# Side-chain recognition in a minibinder for VapC22

The target was ribonuclease VapC22 from Pirellulimonas nuda.

Target sequence: MTVLRDSHTVFWAMLDDARLSTAARVIINDRDNRCLVSPVSHWEMALKISVNKYEINDDFEAMWEEALSRFDVLPIEPRHTGRLIALPFHHKDPFDRMLVAQALAEGIPLVSADRQLDAYAVERLW

Starting minibinder: QSSEKLSQEEVMELLLEALKEYKKTGNKEALENALKTLYKRVEDKGVFAFLIDAMYYELEEEENQ

Computed backbone of the complex, before any changes:
Amino acid sequence: MTVLRDSHTVFWAMLDDARLSTAARVIINDRDNRCLVSPVSHWEMALKISVNKYEINDDFEAMWEEALSRFDVLPIEPRHTGRLIALPFHHKDPFDRMLVAQALAEGIPLVSADRQLDAYAVERLW
Amino acid sequence: QSSEKLSQEEVMELLLEALKEYKKTGNKEALENALKTLYKRVEDKGVFAFLIDAMYYELEEEENQ
């Protein structure tokens, strides 16, 4: 299957973090699956660093560029932003809303621990 | 003018530079002028609208903490 990762899933998988669920780990490590990463997750972290919500001692841009070189990227396209405009406003996080919009537009599940996303019509896997 | 269109990556870089300057100075008018200038150079207006919304979302939460 093809799936989209949310931002936390991307970072937890890269760091081999224990917060990555067993099911999510099985999904993203299955070589029959195509696990996509969105530039939204890069932009989310870059913005949060810029407003001092995160502190990173490493060169974040170099680390992110290396990660993207290893992953299949789902670029943001007009069909994604068009879906975002029509998306019901169930919560305020714009990054999660764009990821949901991308997943819905592509007809693929979203791998995410965030139960608030169950308010949307997206299939959430965790 | 139109030959100066920016990639999504370049837009993000310039937006982050404008935000960094705003964090140093507190000059909201200068930030807004920088965003208006970026808007003229953006090819995909929908992605830019998303980025602006995301930037203000993060700024608003910081200011309320």

None of these binders was made or assayed, so every structure and binding effect described is a prediction.

## Helix 3 against target W43 and F95

Round 1, E58V+E62A, gave a predicted gain and became the template, the design on which further substitutions were made. In binder helix 3, E58 had formed salt bridges with target K48 and K53. Valine gave these up, stayed against target K48 and F95, and added L47 and V51, suggesting that nonpolar contact here could outweigh charge pairing. Binder position 62 remained peripheral, though its share of the gain was not separated.

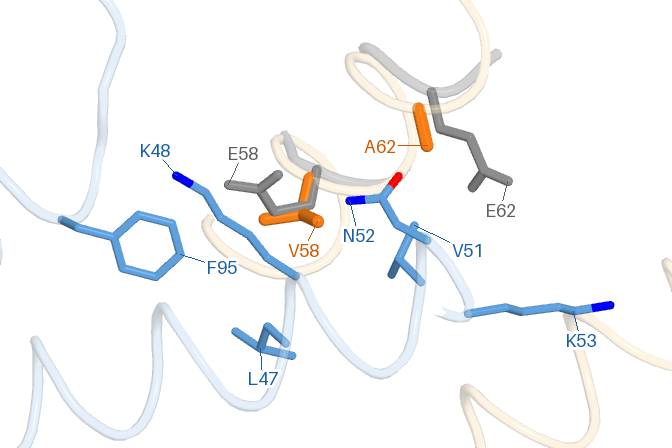
E58V+E62A near target L47, K48, V51, K53 and F95, with old side chains gray, new ones orange and target residues blue. Each close-up shows one of several predicted models, with close polar atoms joined by dashes; the discussion ignores those that don't recur across predictions.

In round 2, L51Y+A54Q brought a large predicted loss. Both new helix 3 residues hydrogen-bonded to target W43, the tyrosine through a backbone contact, and the glutamine also bonded to the backbone of target P94. However, binder Q8, M12 and L19 in helix 1 each lost a contact. The added bulk may have shifted the binder at a cost the new bonds could not repay.

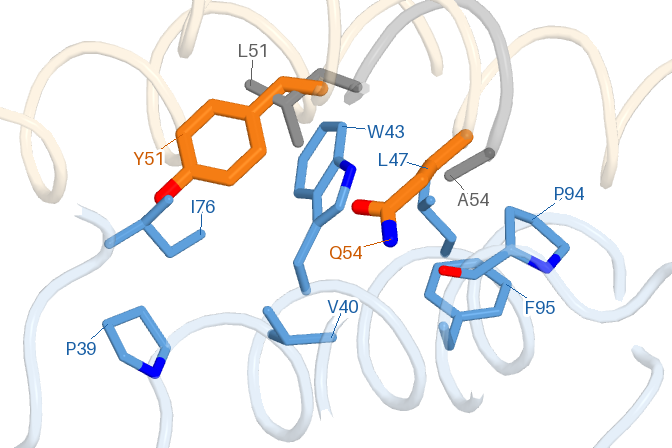
A54Q+L51Y near target W43, I76, P94 and F95.

Round 3 tried L51Y+A54I+A62R, and the predicted loss was again large. The binder could not be placed reliably, so its new contacts were unknown. In the template, L51 lay against target W43 and the small A54 against target P94 and F95; enlarging both plausibly crowded the interface.

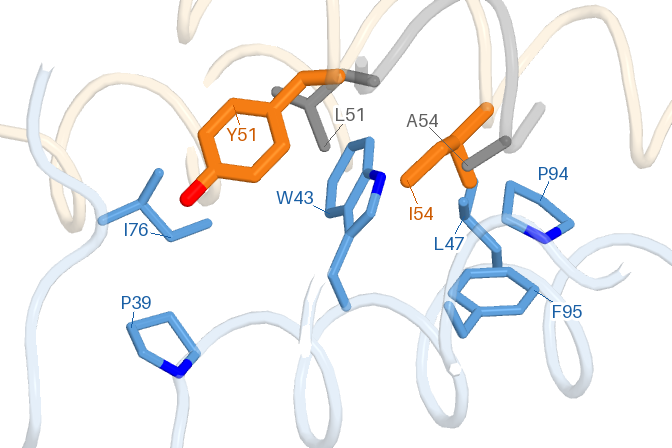
A54I+L51Y near target W43, P94 and F95.

With Q8H+L51I+A54L, round 4 also produced a large predicted loss and no dependable binding geometry. Binder Q8 had touched target W43 and hydrogen-bonded to the backbone of target I76, which histidine might not reproduce. Enlargement of binder position 54 was the feature shared with the previous two rounds.

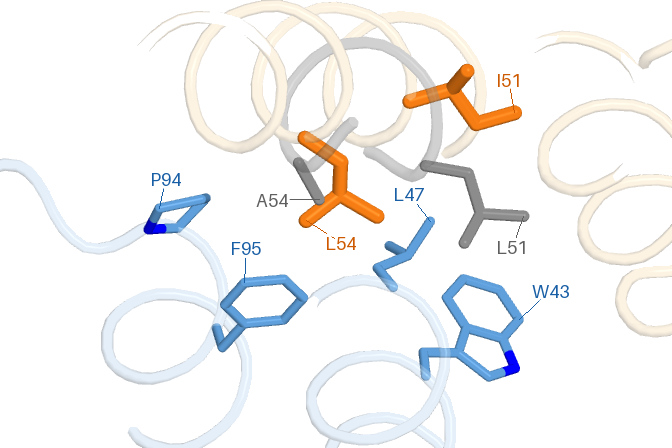
A54L+L51I near target W43, L47, P94 and F95.

A large predicted loss followed A54L+V58L in round 5, leaving the binder's position uncertain. The original residues sat one helical turn apart, and both touched target F95. Leucines preserved their nonpolar character, so size or shape was the likelier problem.

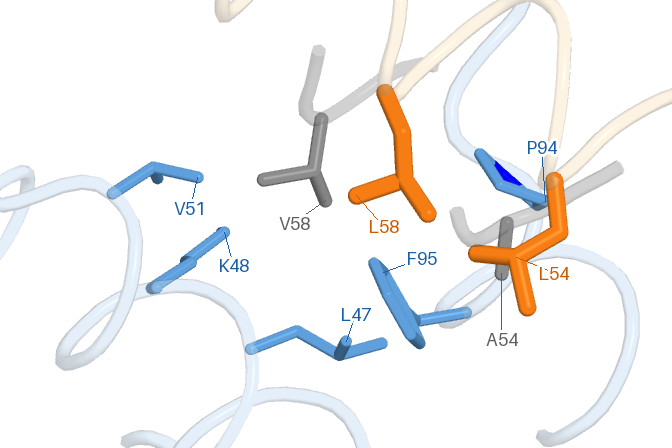
V58L+A54L near target L47, V51, P94 and F95.

Round 6, V58L+L59M, resulted in a predicted loss. Both positions kept their partners, but binder K23 lost target V51 and binder M55 lost target L47, perhaps because the longer side chains held the surfaces apart. The milder outcome than in round 5 was consistent with A54L having done additional harm there.

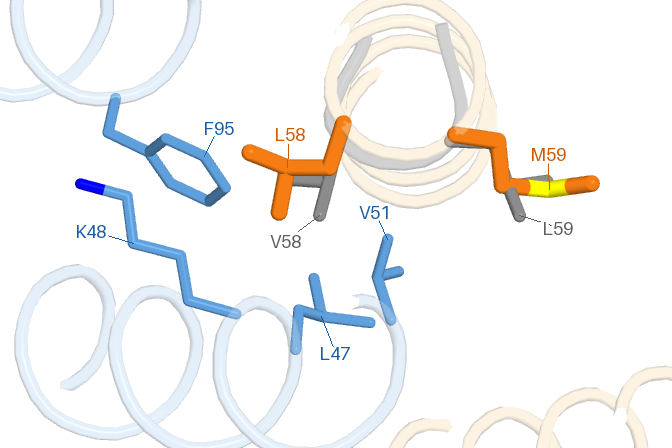
V58L+L59M near target L47, K48, V51 and F95.

## The nonpolar pocket and its surroundings

For F50L+L59F+Q65N in round 7, the result was a large predicted loss, with no trustworthy model of the complex. Binder F50 in helix 3 had occupied a pocket formed by target V40, W43, L84, P94, F95 and M98, which leucine would probably fill less well. Binder L59 had touched only target V51, and terminal Q65 had no lasting partner.

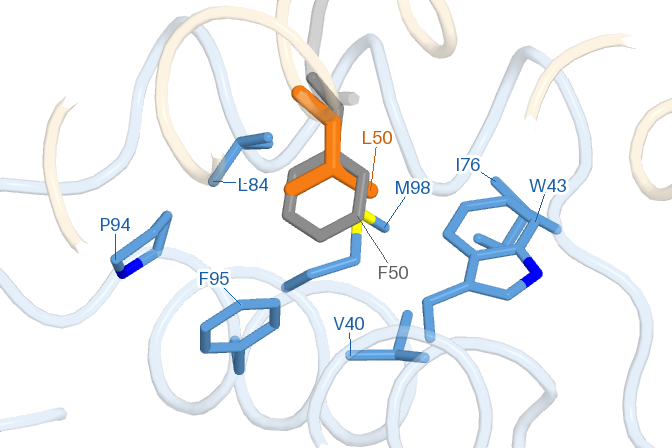
F50L near target V40, W43, L84, P94, F95 and M98.

Round 8 paired F50M+Y57R and incurred a large predicted loss. Methionine reached only target I76 and M98, leaving most of the ring's partners behind. Binder Y57 had rested along target K92, D93 and P94; arginine kept P94 and hydrogen-bonded to the K92 backbone. Helix 1 contacts also shifted. Poorer filling of the pocket was a likely contributor.

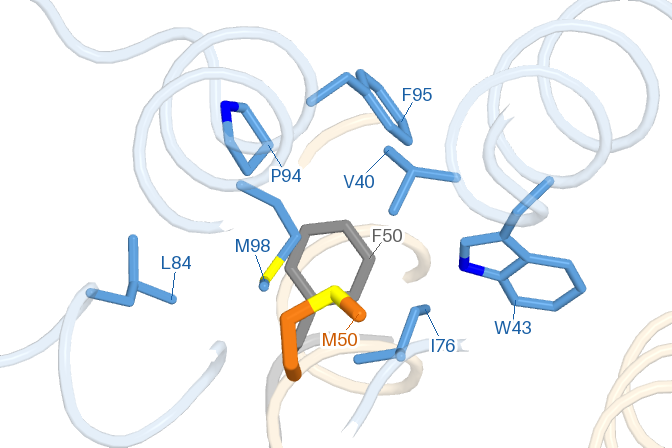
F50M near target V40, W43, I76, L84 and M98.

In round 9, A18L+D44E+A54S yielded a predicted gain and was carried forward as the template. Serine kept alanine's contacts with target P94 and F95 and added a hydrogen bond to target W43, apparently supplying a polar partner without much bulk. Binder E44, in a loop, settled against target P78, which aspartate had only grazed, while L18 in helix 1 made no persistent target contact. Target W43 gained binder L15 and L16 as neighbors and lost Q8 and V47. No single substitution could be credited.

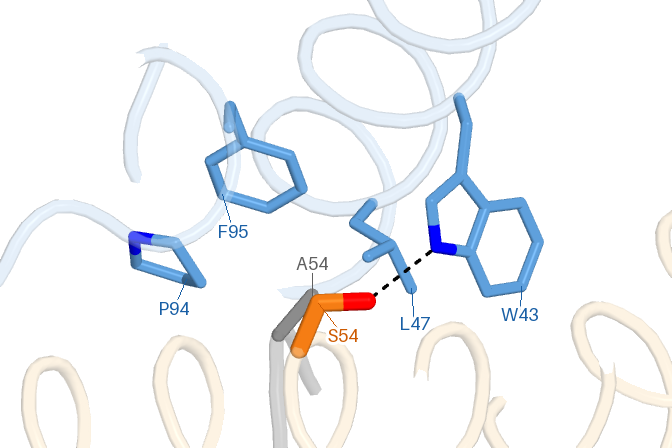
A54S near target W43, P94 and F95.

L15V+L51K+V58E, in round 10, led to a predicted loss. Binder V15 and K51 still touched target W43, and E58 kept valine's partners without recovering its original salt bridges. Binder E61 also lost its salt bridge to target K53. Placing charges against largely nonpolar surfaces may have cost more in shed water than it returned.

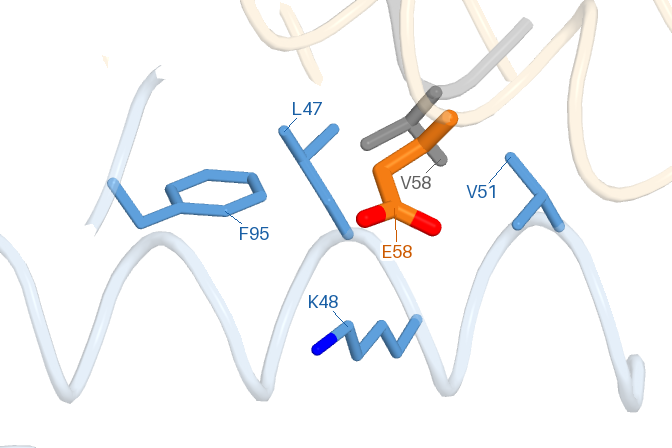
V58E near target L47, K48, V51 and F95.

Round 11, E10Q+Y57W+L59I, left predicted binding essentially unchanged, and the template was retained. Tryptophan extended tyrosine's contacts with target K92 and P94 to D93 and F95. Binder position 59 lost its faint contact with target V51, and position 10 in helix 1 stayed clear of the target. Broader coverage brought no evident benefit.

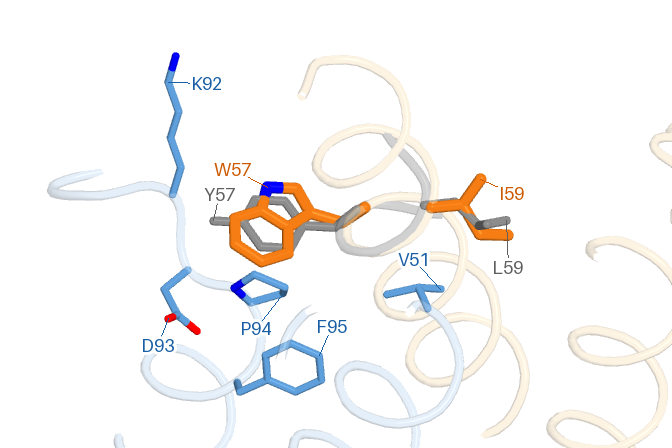
Y57W+L59I near target V51, K92, D93, P94 and F95.

The F50K+S54Y pair of round 12 caused a large predicted loss. Lysine touched target T81, L84 and M98 but lost V40, I76 and P94, and brought a charge to a nonpolar pocket. Tyrosine traded serine's hydrogen bond to target W43 for one to the P94 backbone and spread onto M98. Either the charge or the bulk could have been responsible.

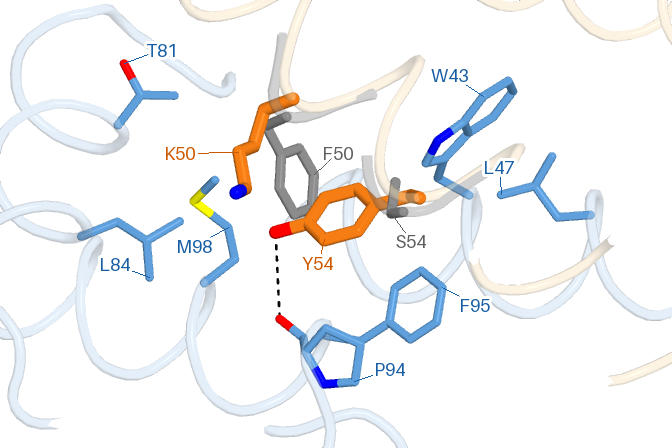
S54Y+F50K near target W43, L84, P94, F95 and M98.

In round 13, E43I+Y57W made no appreciable predicted difference and was not kept. Binder loop position 43 engaged the target in neither form. Tryptophan held target P94 and exchanged K92 for D93 and F95. Together with round 11, this suggested that the target loop accepted either aromatic ring.

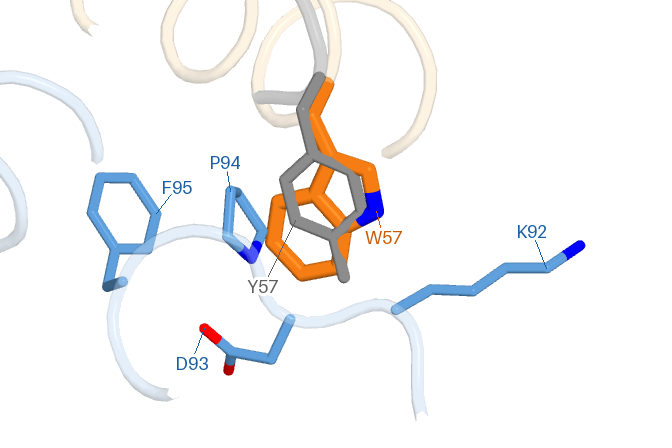
Y57W near target K92, D93, P94 and F95.

## Helices 1 and 3 across the target face

Round 14 combined L19D+L51I+M55G, with a large predicted loss and no reliable placement of the binder. Binder L19 had brushed target L47, S50 and V51, while binder L51 and M55 covered target W43 and L47, respectively. Aspartate put a charge near this surface, and glycine removed a side chain and probably weakened helix 3.

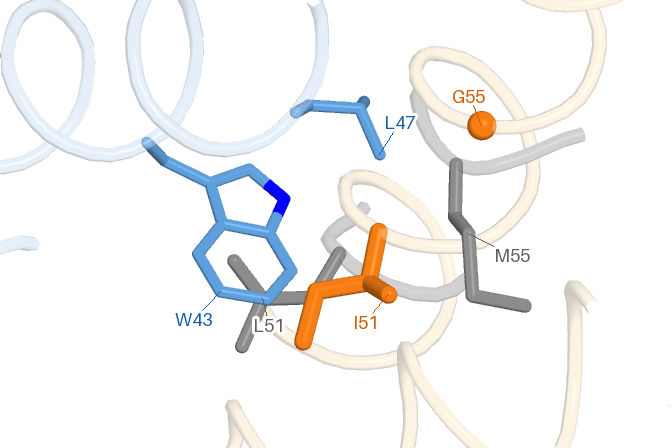
L51I+M55G near target W43 and L47.

From Q8E+F50A+E61D in round 15 came a large predicted loss. Binder E8 preserved the hydrogen bond to the backbone of target I76, but alanine only skimmed target T81 and M98, largely vacating the pocket. The shorter binder D61 lost the salt bridge to target K53. The empty pocket seemed the greater cost, although it was not isolated.

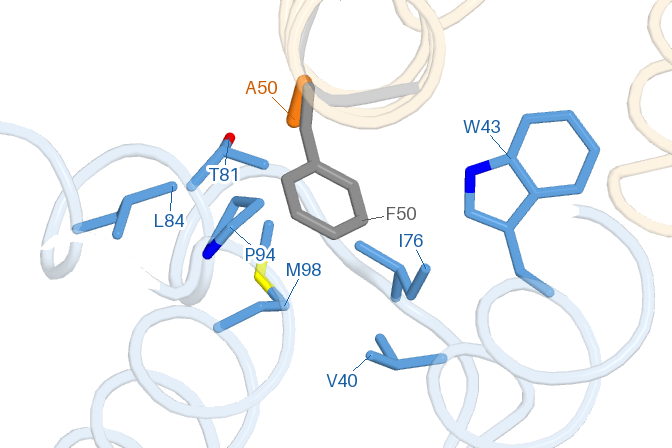
F50A near target V40, I76, T81, L84, P94 and M98.

Round 16, V47L+S54A+V58F, showed a large predicted loss. In helix 3, the new leucine kept target I76 but lost T81, and alanine gave up the hydrogen bond to target W43. Phenylalanine kept target L47 and K48 but lost V51 and F95, and the binder E61 salt bridge disappeared. Since earlier templates had accommodated A54, the larger side chains were the stronger suspects.

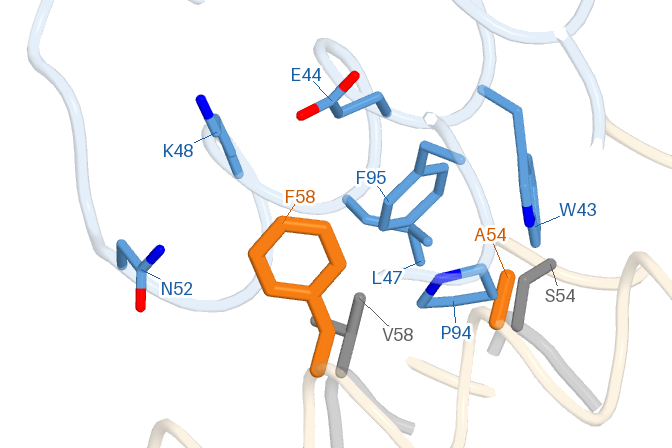
V58F+S54A near target W43, L47, K48 and F95.

In round 17, K23I+F50Q+L59F registered a predicted loss. Glutamine touched target T81, L84 and M98 but, like lysine, missed V40, I76 and P94. In helix 1, isoleucine lost K23's hydrogen bond to the backbone of target S50 and only grazed V51, which binder F59 now contacted. The contacts did not explain why this loss was milder than the others involving binder F50.

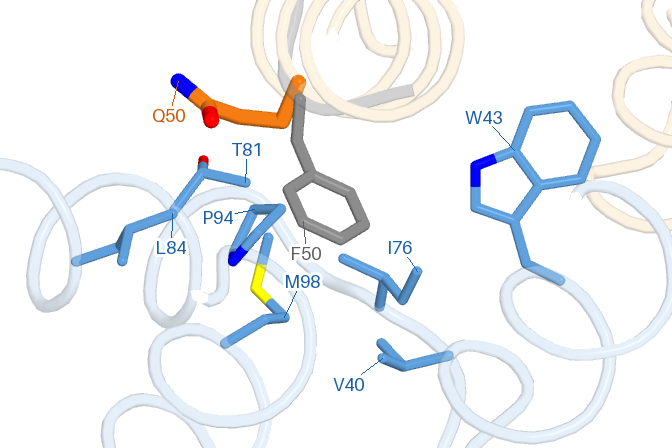
F50Q near target V40, I76, T81, L84, P94 and M98.

M12V+S54L+V58W gave round 18 a large predicted loss, and the binding arrangement was unresolved. Valine shortened a helix 1 side chain that had reached target W43. Leucine and tryptophan enlarged the two small binder residues beside target F95, again suggesting crowding.

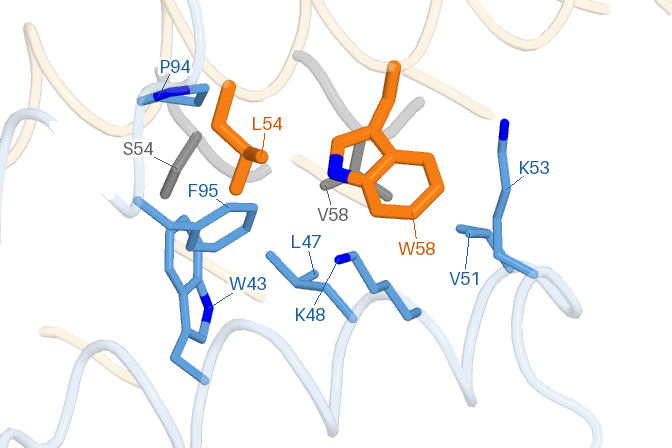
S54L+V58W near target W43, L47, V51, P94 and F95.

Round 19, E10Q+K23M+L59I, delivered a predicted gain and became the template. Methionine gave up lysine's hydrogen bond to target S50 but stayed against V51, and binder L19 made firmer contact with target L47. Binder Q10 and I59 had no stable target partners. Both had appeared in the neutral round 11, which pointed toward K23M, perhaps as a better nonpolar match for target V51. That round had also included Y57W, so the attribution remained tentative.

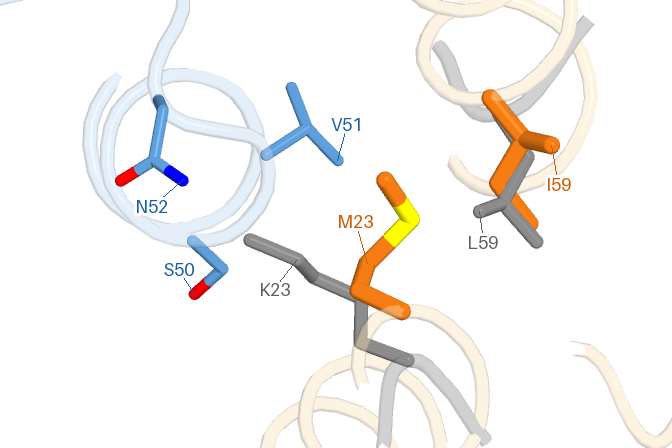
K23M+L59I near target S50, V51 and N52.

## The interface as a whole

The best design came from round 19 and carried E10Q+A18L+K23M+D44E+A54S+E58V+L59I+E62A. It showed a large predicted gain over the starting binder, with a confidently modelled interface.

Final minibinder: QSSEKLSQEQVMELLLELLKEYMKTGNKEALENALKTLYKRVEEKGVFAFLIDSMYYVIEEAENQ

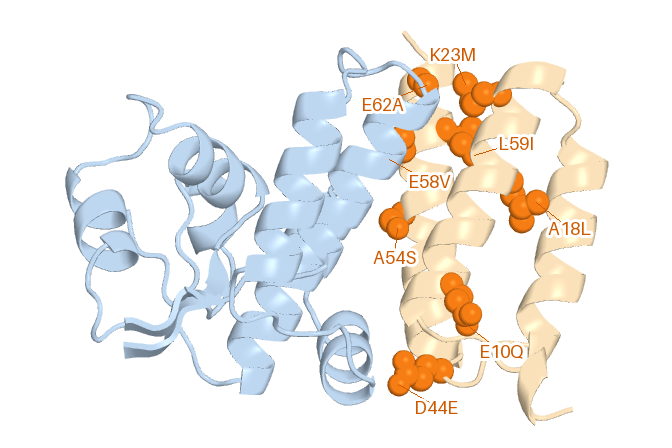
The final complex, with the target pale blue, the binder pale orange and side chains that differ from the start as orange spheres.

The predictions favored a mostly nonpolar interface with closely matched side-chain sizes. Binder position 50 called for phenylalanine among target V40, I76, L84, P94 and M98; every design with an aliphatic, polar or charged replacement lost ground. Binder position 54 favored a small residue, alanine or serine, beside target P94 and F95, with serine able to hydrogen-bond to W43. At binder position 58, compact valine best suited target L47, K48, V51 and F95.

Around these, the predictions favored keeping nonpolar binder M12, L15, L16, L19, L51 and M55 over the target helix bearing W43 and L47, with M23 at target V51. Binder Q8 supplied a hydrogen bond to the target backbone, and position 57 accepted tyrosine or tryptophan. Because substitutions came in groups, these preferences remained inferences. The changes to avoid were removing the F50 ring, adding bulk at binder positions 54 or 58, and placing charge against the nonpolar face.